# Designing a nanobody against a DUF1795 domain-containing protein

Target, a DUF1795 domain-containing protein from a Planctomycetaceae bacterium: MQRYKNHGIAFQYPEDWMLEEENNEGDTTITVTDGETSFWSLHLMRERPQVEEVIEEIETAFKGEYDEVDVERSIKQLARREAEAREISFVCLELVNTAFVRVFRTGRFTVMILCQATDHELEDARANFEAIADSLDVDLDGDILIS

Starting nanobody, numbered sequentially along its chain: QVQLVESGGGLVQPGGSLRLSCAASGSISSFSVTGWYRQAPGKQRELVAHIFSSGRASYADSVKGRFTISRDNAKNTVYLQMNSLKPEDTAVYYCNEAPYPDVVLYGPRNEEKYSWGQGTQVTVSS

The predicted pose of the binder on its target:
């Protein structure tokens, strides 16, 4: 496992996966991929939108872009806190995909995790996604609420 | 930012061949997908083929077995080899490139979010 640490977060990802980071106006997107059709991404939103707003925007975006979208809702544990979770089934570029969305808010930013795999890759990809998610840590500065 | 330039279009007889090129410059993601799309007059732009930075490719059913998409990472160029051309392949051919997570999040046809080329005309007629 390789390790990423920056922006008040840390996680581990597979040795043969590649990482890219994009910073835009204080927001950060970190993406790890196997170079095929599987990826795991983490989005840090400095303006700290409400979890419900982020979830609504992502569901609206998928339903607007794809013809057949199934959404399954739940609550999941992530980085020692509850996260709103969505499992989204859709077709993109002729591929049948499942996307997993997790959203939670910290004192510094709102975090959205978006990962996805095709049906053919899903069992192996799910194991990698779980390993990355289990390794995710948010440091004390990321958890400090402003009062 | 990515700038894309298509080339290689032209006039060809049915059964002929053409090779299109999509040359990319600027900031290119190491995890990207390049797609070839086509648009005939009065029709919506449709996916023809796509290729990931890894070289994995996929094709629309209408072109499978006749078209081949490939890439040369050293030149940042994606090619579409079109064989056994038919009159119904007549269209303006466009390429785009985007990070694949963005394609998932915003959809494959988002004209405002992705880099698109200016298009190259392919005409197949007697």
């Amino acid at each position: 496992m390789q390790r990423y640490k920056n922006h008040g977060i840390a996680f581990q990802y597979p040795e043969d996966w590649m990482l890219e980071e994009e910073n835009n106006e204080g927001d950060t997107t970190i993406t790890v991929t196997d170079g095929e059709t599987s990826f795991w991404s983490l989005h840090l939103m400095r303006e700290r939108p409400q979890v419900e707003e982020v979830i609504e925007e992502i569901e609206t975006a998928f339903k607007g872009e794809y013809d057949e979208v199934d959404v399954e809702r739940s609550i999941k544990q992530l980085a020692r806190r509850e996260a709103e979770a969505r499992e989204i089934s859709f077709v993109c570029l002729e591929l049948v995909n499942t996307a997993f969305v997790r959203v939670f808010r910290t004192g510094r930013f709102t975090v959205m995790i978006l990962c996805q795999a095709t049906d053919h890759e899903l069992e192996d990809a799910r194991a990698n996604f779980e390993a990355i998610a289990d390794s995710l840590d948010v440091d004390l500065d990321g958890d400090i609420l402003i009062s | 930012q990515v700038q894309l330039v298509e080339s290689g279009g032209g006039l060809v007889q049915p059964g002929g061949s053409l090779r299109l090129s999509c040359a990319a410059s600027g900031s290119i993601s190491s995890f990207s997908v390049t797609g070839w799309y086509r648009q005939a007059p009065g029709k919506q732009r449709e996916l023809v083929a796509h290729i990931f930075s890894s070289g994995r490719a996929s094709y629309a059913d209408s072109v499978k077995g006749r078209f081949t998409i490939s890439r040369d990472n050293a030149k940042n160029t994606v090619y579409l080899q079109m064989n056994s051309l038919k009159p119904e392949d007549t269209a303006v051919y466009y390429c785009n490139e985007a990070p694949y997570p963005d394609v998932v999040l915003y959809g494959p046809r988002n004209e405002e979010k992705y880099s698109w080329g200016q298009g190259t005309q392919v005409t197949v007629s007697s």

All structures and binding outcomes here are computed predictions, not measurements.

## CDR3 and the neighbouring loops

Trial 1. Would Y106→K, in the binder's CDR3, disrupt binding?

Result: Yes, predicted binding weakens. The tyrosine only grazes target E65, yet with lysine the model cannot place the binder reliably. So slight a contact does not explain the loss, and the starting design remains the running best.

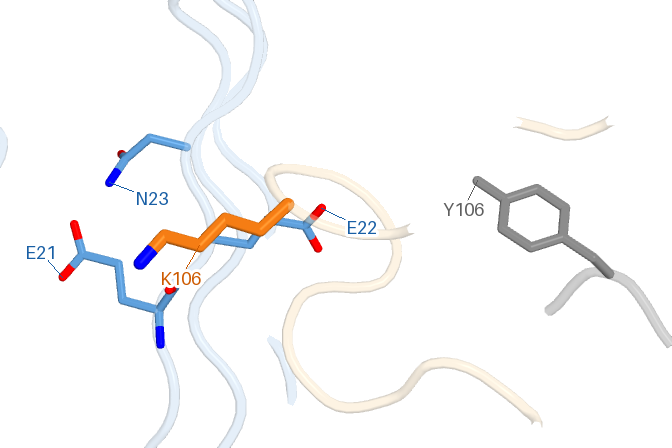
Y106→K is overlaid on the earlier pose near target E21, E22 and N23, with the old side chain gray, the new one orange and the target blue. Dashes in these pictures mark polar contacts in a single prediction; the text counts only contacts that most of the models share.

Trial 2. How is the favourability of binding affected by S29→Q in CDR1, S54→D in CDR2, and Y100→S and Y106→F in CDR3?

Result: It is predicted to fall sharply, with no dependable pose. Binder S29 hydrogen-bonds to target E20, and binder Y100 rests on target T37, F39 and L93. Losing that ring could be costly, as could placing aspartate near target E36, but no single mutation can be blamed.

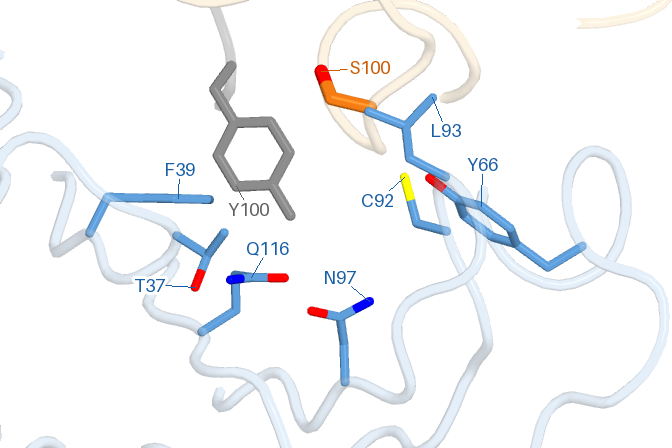
Y100→S is overlaid on the earlier pose among target T37, F39 and L93.

Trial 3. If the running best acquires Y100→F, which way would binding move?

Result: Probably nowhere; the prediction stays about flat. Phenylalanine covers target T37, F39 and L93 just as tyrosine does, suggesting that the hydroxyl adds little in this design. Tyrosine is kept.

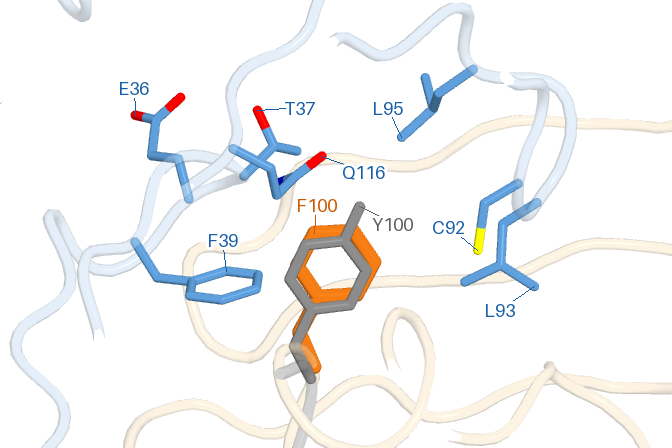
Y100→F is shown beside target T37, F39 and L93.

Trial 4. Would Y106→W disrupt binding?

Result: Yes, modelled binding declines and the pose becomes uncertain. A larger ring fails here as lysine does, and the tyrosine's faint contact with target E65 again offers no explanation. Tyrosine stays.

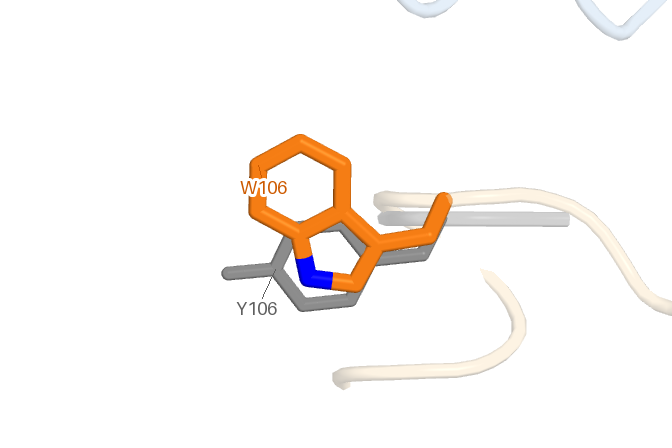
Y106→W is shown with no target residue close enough to draw.

Trial 5. How is the favourability of binding affected by F52→K and R56→F in CDR2, with P101→G and L105→K in CDR3?

Result: It drops steeply in the prediction, and no reliable pose emerges. In the running best, F52 lies against target T37, P101 against target T31 and F39, and L105 against target L114, while R56 only skims the surface. Replacing nonpolar packing groups with charges and a flexible glycine plausibly does the damage, though the effects cannot be separated.

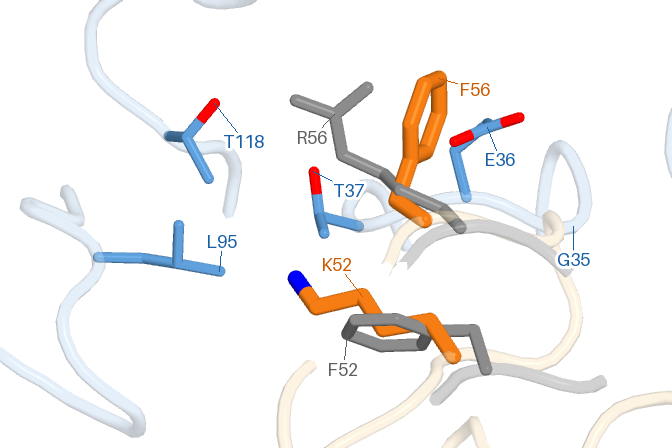
R56→F and F52→K are overlaid on the earlier pose near target E36, T37 and L95.

Trial 6. If the running best acquires G107→T in CDR3, which way would binding move?

Result: Far downward, most likely, with no trustworthy pose. The glycine scarcely meets target E65 and Y66, so lost contacts explain little. The loop may need glycine's small size or backbone freedom. The starting design still stands.

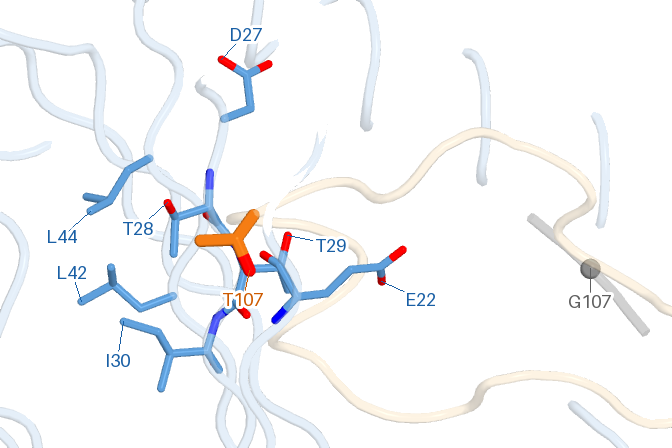
G107→T is overlaid on the earlier pose near target E22, T28 and L42.

## CDR1 and the surface around target F39

Trial 7. Would F31→L in CDR1, R56→Y in CDR2, and V104→I and R109→K in CDR3 disrupt binding?

Result: No, they enhance predicted binding, and all four enter the running best. Binder L31 keeps target T33 and F39 and trades G35 for T37. Where arginine only brushes target E36 and T37, binder Y56 packs against target T37, L95 and H120.

Binder I104 retains valine's contacts with target F39, F62, F90 and Q116 and its backbone hydrogen bond to Y66, and also reaches C92. A slightly larger aliphatic group seems suited to this mostly nonpolar pocket. Position 109 makes no lasting contact with either side chain.

Elsewhere, binder S54 gains a hydrogen bond to the target E36 backbone, while binder L47 and Y100 leave target L93. The credit belongs to the set as a whole.

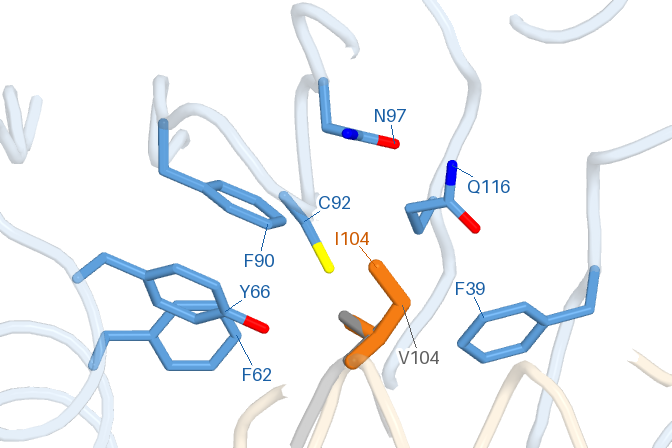
V104→I is shown among target F39, F62, F90 and C92.

Trial 8. How is the favourability of binding affected by L31→V?

Result: Its computed value falls a long way, so leucine stays. Valine touches target T33 and G35 but loses T37 and F39. Binder S54 also loses its hydrogen bond, and binder Y56 leaves target H120. The shorter, β-branched side chain may seat CDR1 poorly and unsettle CDR2.

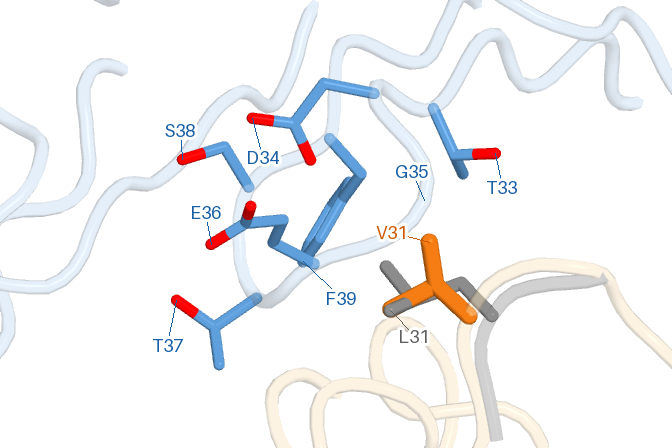
L31→V is shown near target T33, G35, T37 and F39.

Trial 9. If the running best acquires L31→F, F52→L, L105→H and G107→N, which way would binding move?

Result: Strongly downward, the model predicts, without a settled pose. The set removes the binder's ring from target T37 and L95 and puts a polar group where leucine meets target L114. It also replaces G107, which tolerates threonine poorly. Any of these could contribute, and none is kept.

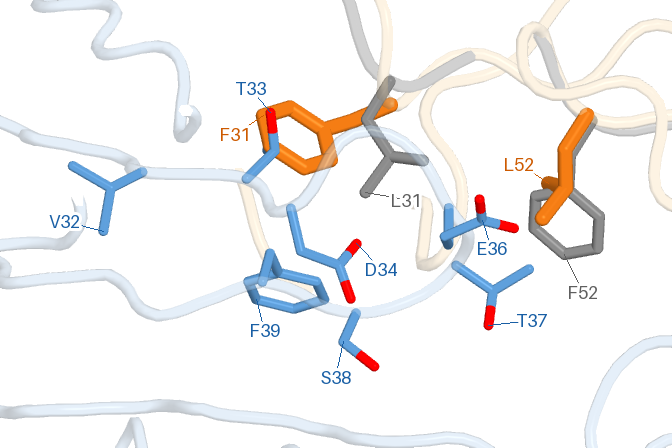
L31→F and F52→L are overlaid on the earlier pose near target T33, T37 and F39.

## CDR2 and the target loop around G35

Trial 10. Would S54→R disrupt binding?

Result: No, predicted binding improves, and R54 joins the running best. Serine hydrogen-bonds to the backbone of target E36. Arginine instead bonds to the backbone of target D34, pairs its own backbone with that of G35, and packs along G35 and E36. Its length and hydrogen-bond donors appear to suit this acidic loop, although no salt bridge is seen.

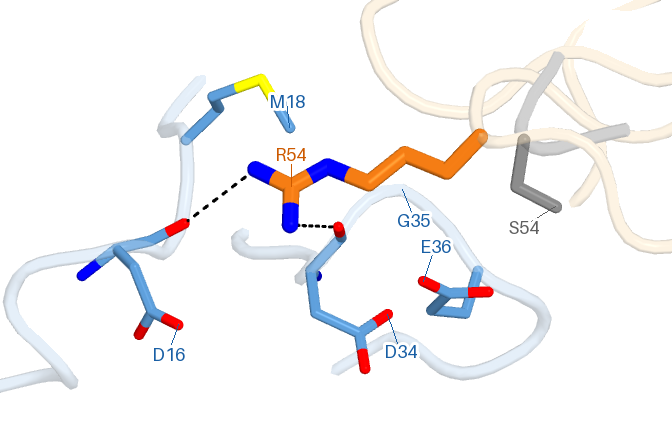
S54→R is shown beside target D34, G35 and E36.

Trial 11. How is the favourability of binding affected by S53→R?

Result: It is expected to go down, so serine stays. Serine nestles against target G35, whereas arginine finds no stable partner. Binder L31 also loses target T37, and binder P108 loses target Y66 and C92. This position may lack room for a long side chain.

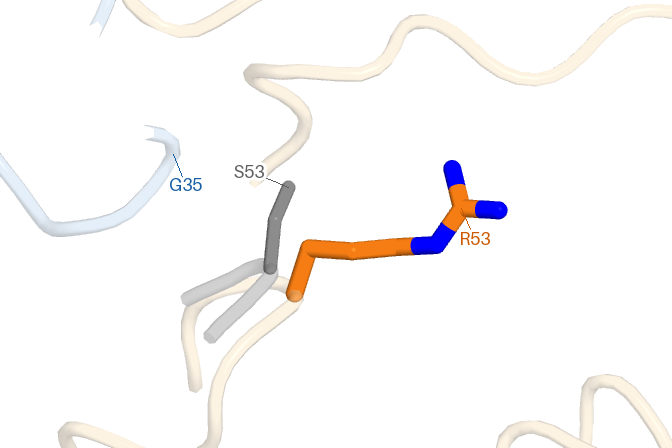
S53→R is shown near target G35.

Trial 12. If the running best acquires S30→H in CDR1, Y56→S in CDR2, and Y106→R and Y114→E in CDR3, which way would binding move?

Result: Well downward, most likely, and the binder cannot be placed with confidence. Binder S30 hydrogen-bonds to target E20, and binder Y56 covers target T37, L95 and H120; the other two tyrosines are peripheral. Several contacts are at risk together, so the cause is unresolved and the set is dropped.

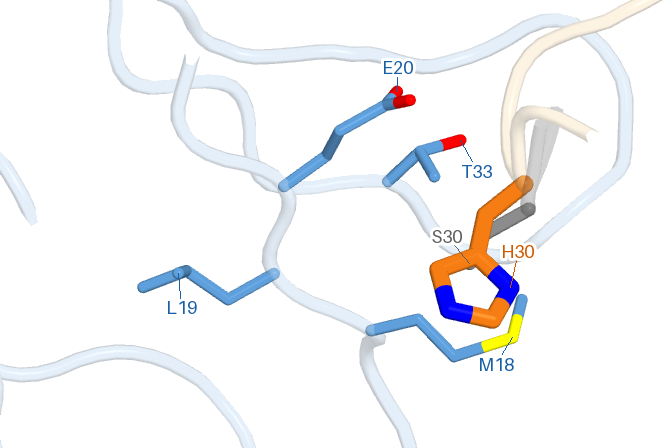
S30→H is shown near target M18, E20 and T33.

Trial 13. Would Y56→T disrupt binding?

Result: Yes, severely in the prediction. Threonine keeps target T37 and gains a hydrogen bond to E36, but gives up L95 and H120. The new bond apparently cannot replace the ring's broad packing, so tyrosine stays.

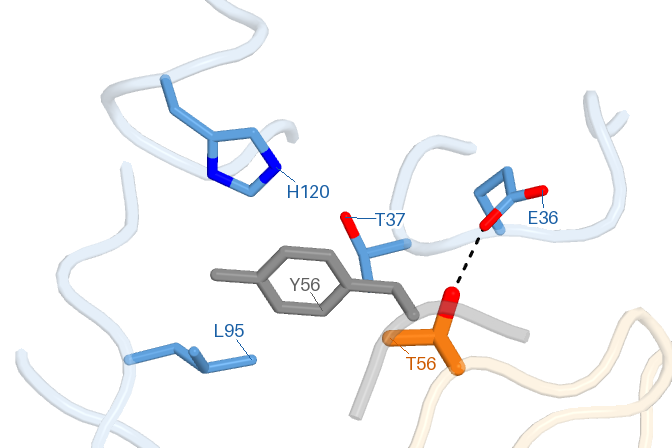
Y56→T is shown among target E36, T37, L95 and H120.

## The base of CDR3 and the CDR2 contacts

Trial 14. How is the favourability of binding affected by P99→N in CDR3?

Result: It goes up in the model, and N99 enters the running best. Neither residue holds a steady contact with the target, so the effect is probably indirect, perhaps through a freer backbone. Binder L31 shifts from target G35, T37 and F39 to E20 and T31, and binder S53 gains a backbone hydrogen bond with target G35.

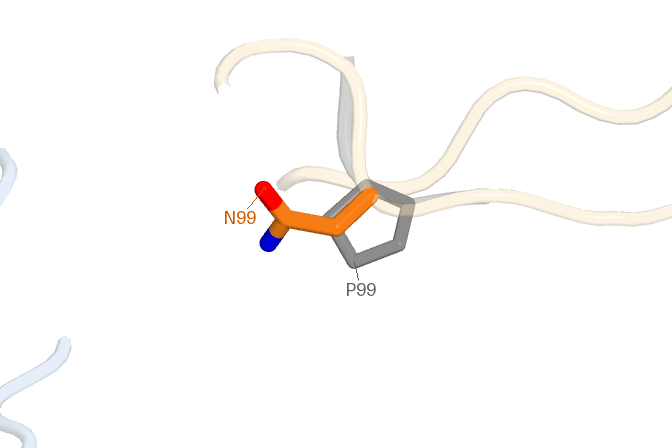
P99→N is shown with no target residue near enough to draw.

Trial 15. If the running best acquires R54→T, which way would binding move?

Result: Sharply downward, by prediction, so arginine stays. Here it hydrogen-bonds to the backbones of target D16, D34 and G35 and packs against M18. Threonine bonds only to the target E36 backbone, much as serine does, and binder S53 loses its backbone pairing with target G35. Reach seems to matter.

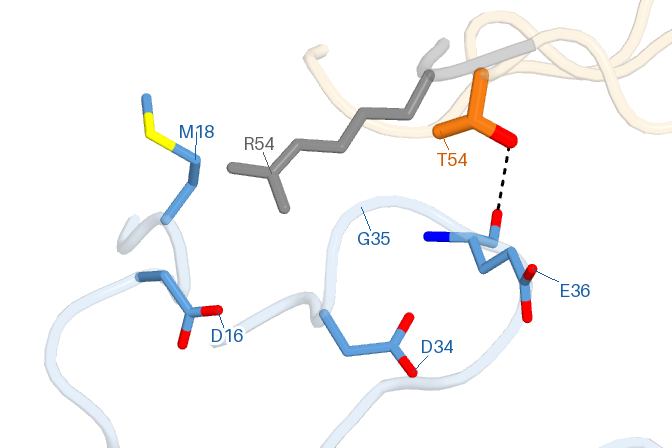
R54→T is shown near target D16, M18, D34 and G35.

## The whole interface

The best design carries F31→L, S54→R, R56→Y, P99→N, V104→I and R109→K. It is predicted to bind far better than the start, with a confidently modelled interface.

Final sequence: QVQLVESGGGLVQPGGSLRLSCAASGSISSLSVTGWYRQAPGKQRELVAHIFSRGYASYADSVKGRFTISRDNAKNTVYLQMNSLKPEDTAVYYCNEANYPDVILYGPKNEEKYSWGQGTQVTVSS

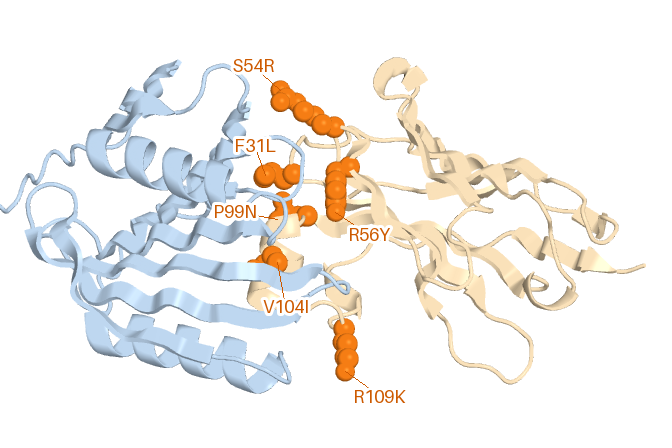
The final complex is shown with the target pale blue, the binder pale orange and the changed side chains as orange spheres.

The predictions favor nonpolar packing by CDR3. Binder I104 occupies the pocket of target F39, F62, F90 and C92, supported by binder P101, L105 and P108, while the backbones of binder V103 and I104 bond to target Y66. Position 100 takes either aromatic ring tried, and position 99 prefers asparagine to proline.

In CDR2, they favor a small S53 against target G35, a long R54 reaching the backbone of target D16 and D34, and rings at 52 and 56 over target T37. In CDR1, they favor leucine at 31, with S30 bonding to target E20.

They argue against valine at 31, threonine at 54 or 56, and arginine at 53. Binder Y106 and G107 are also best left alone, despite how little they touch the target.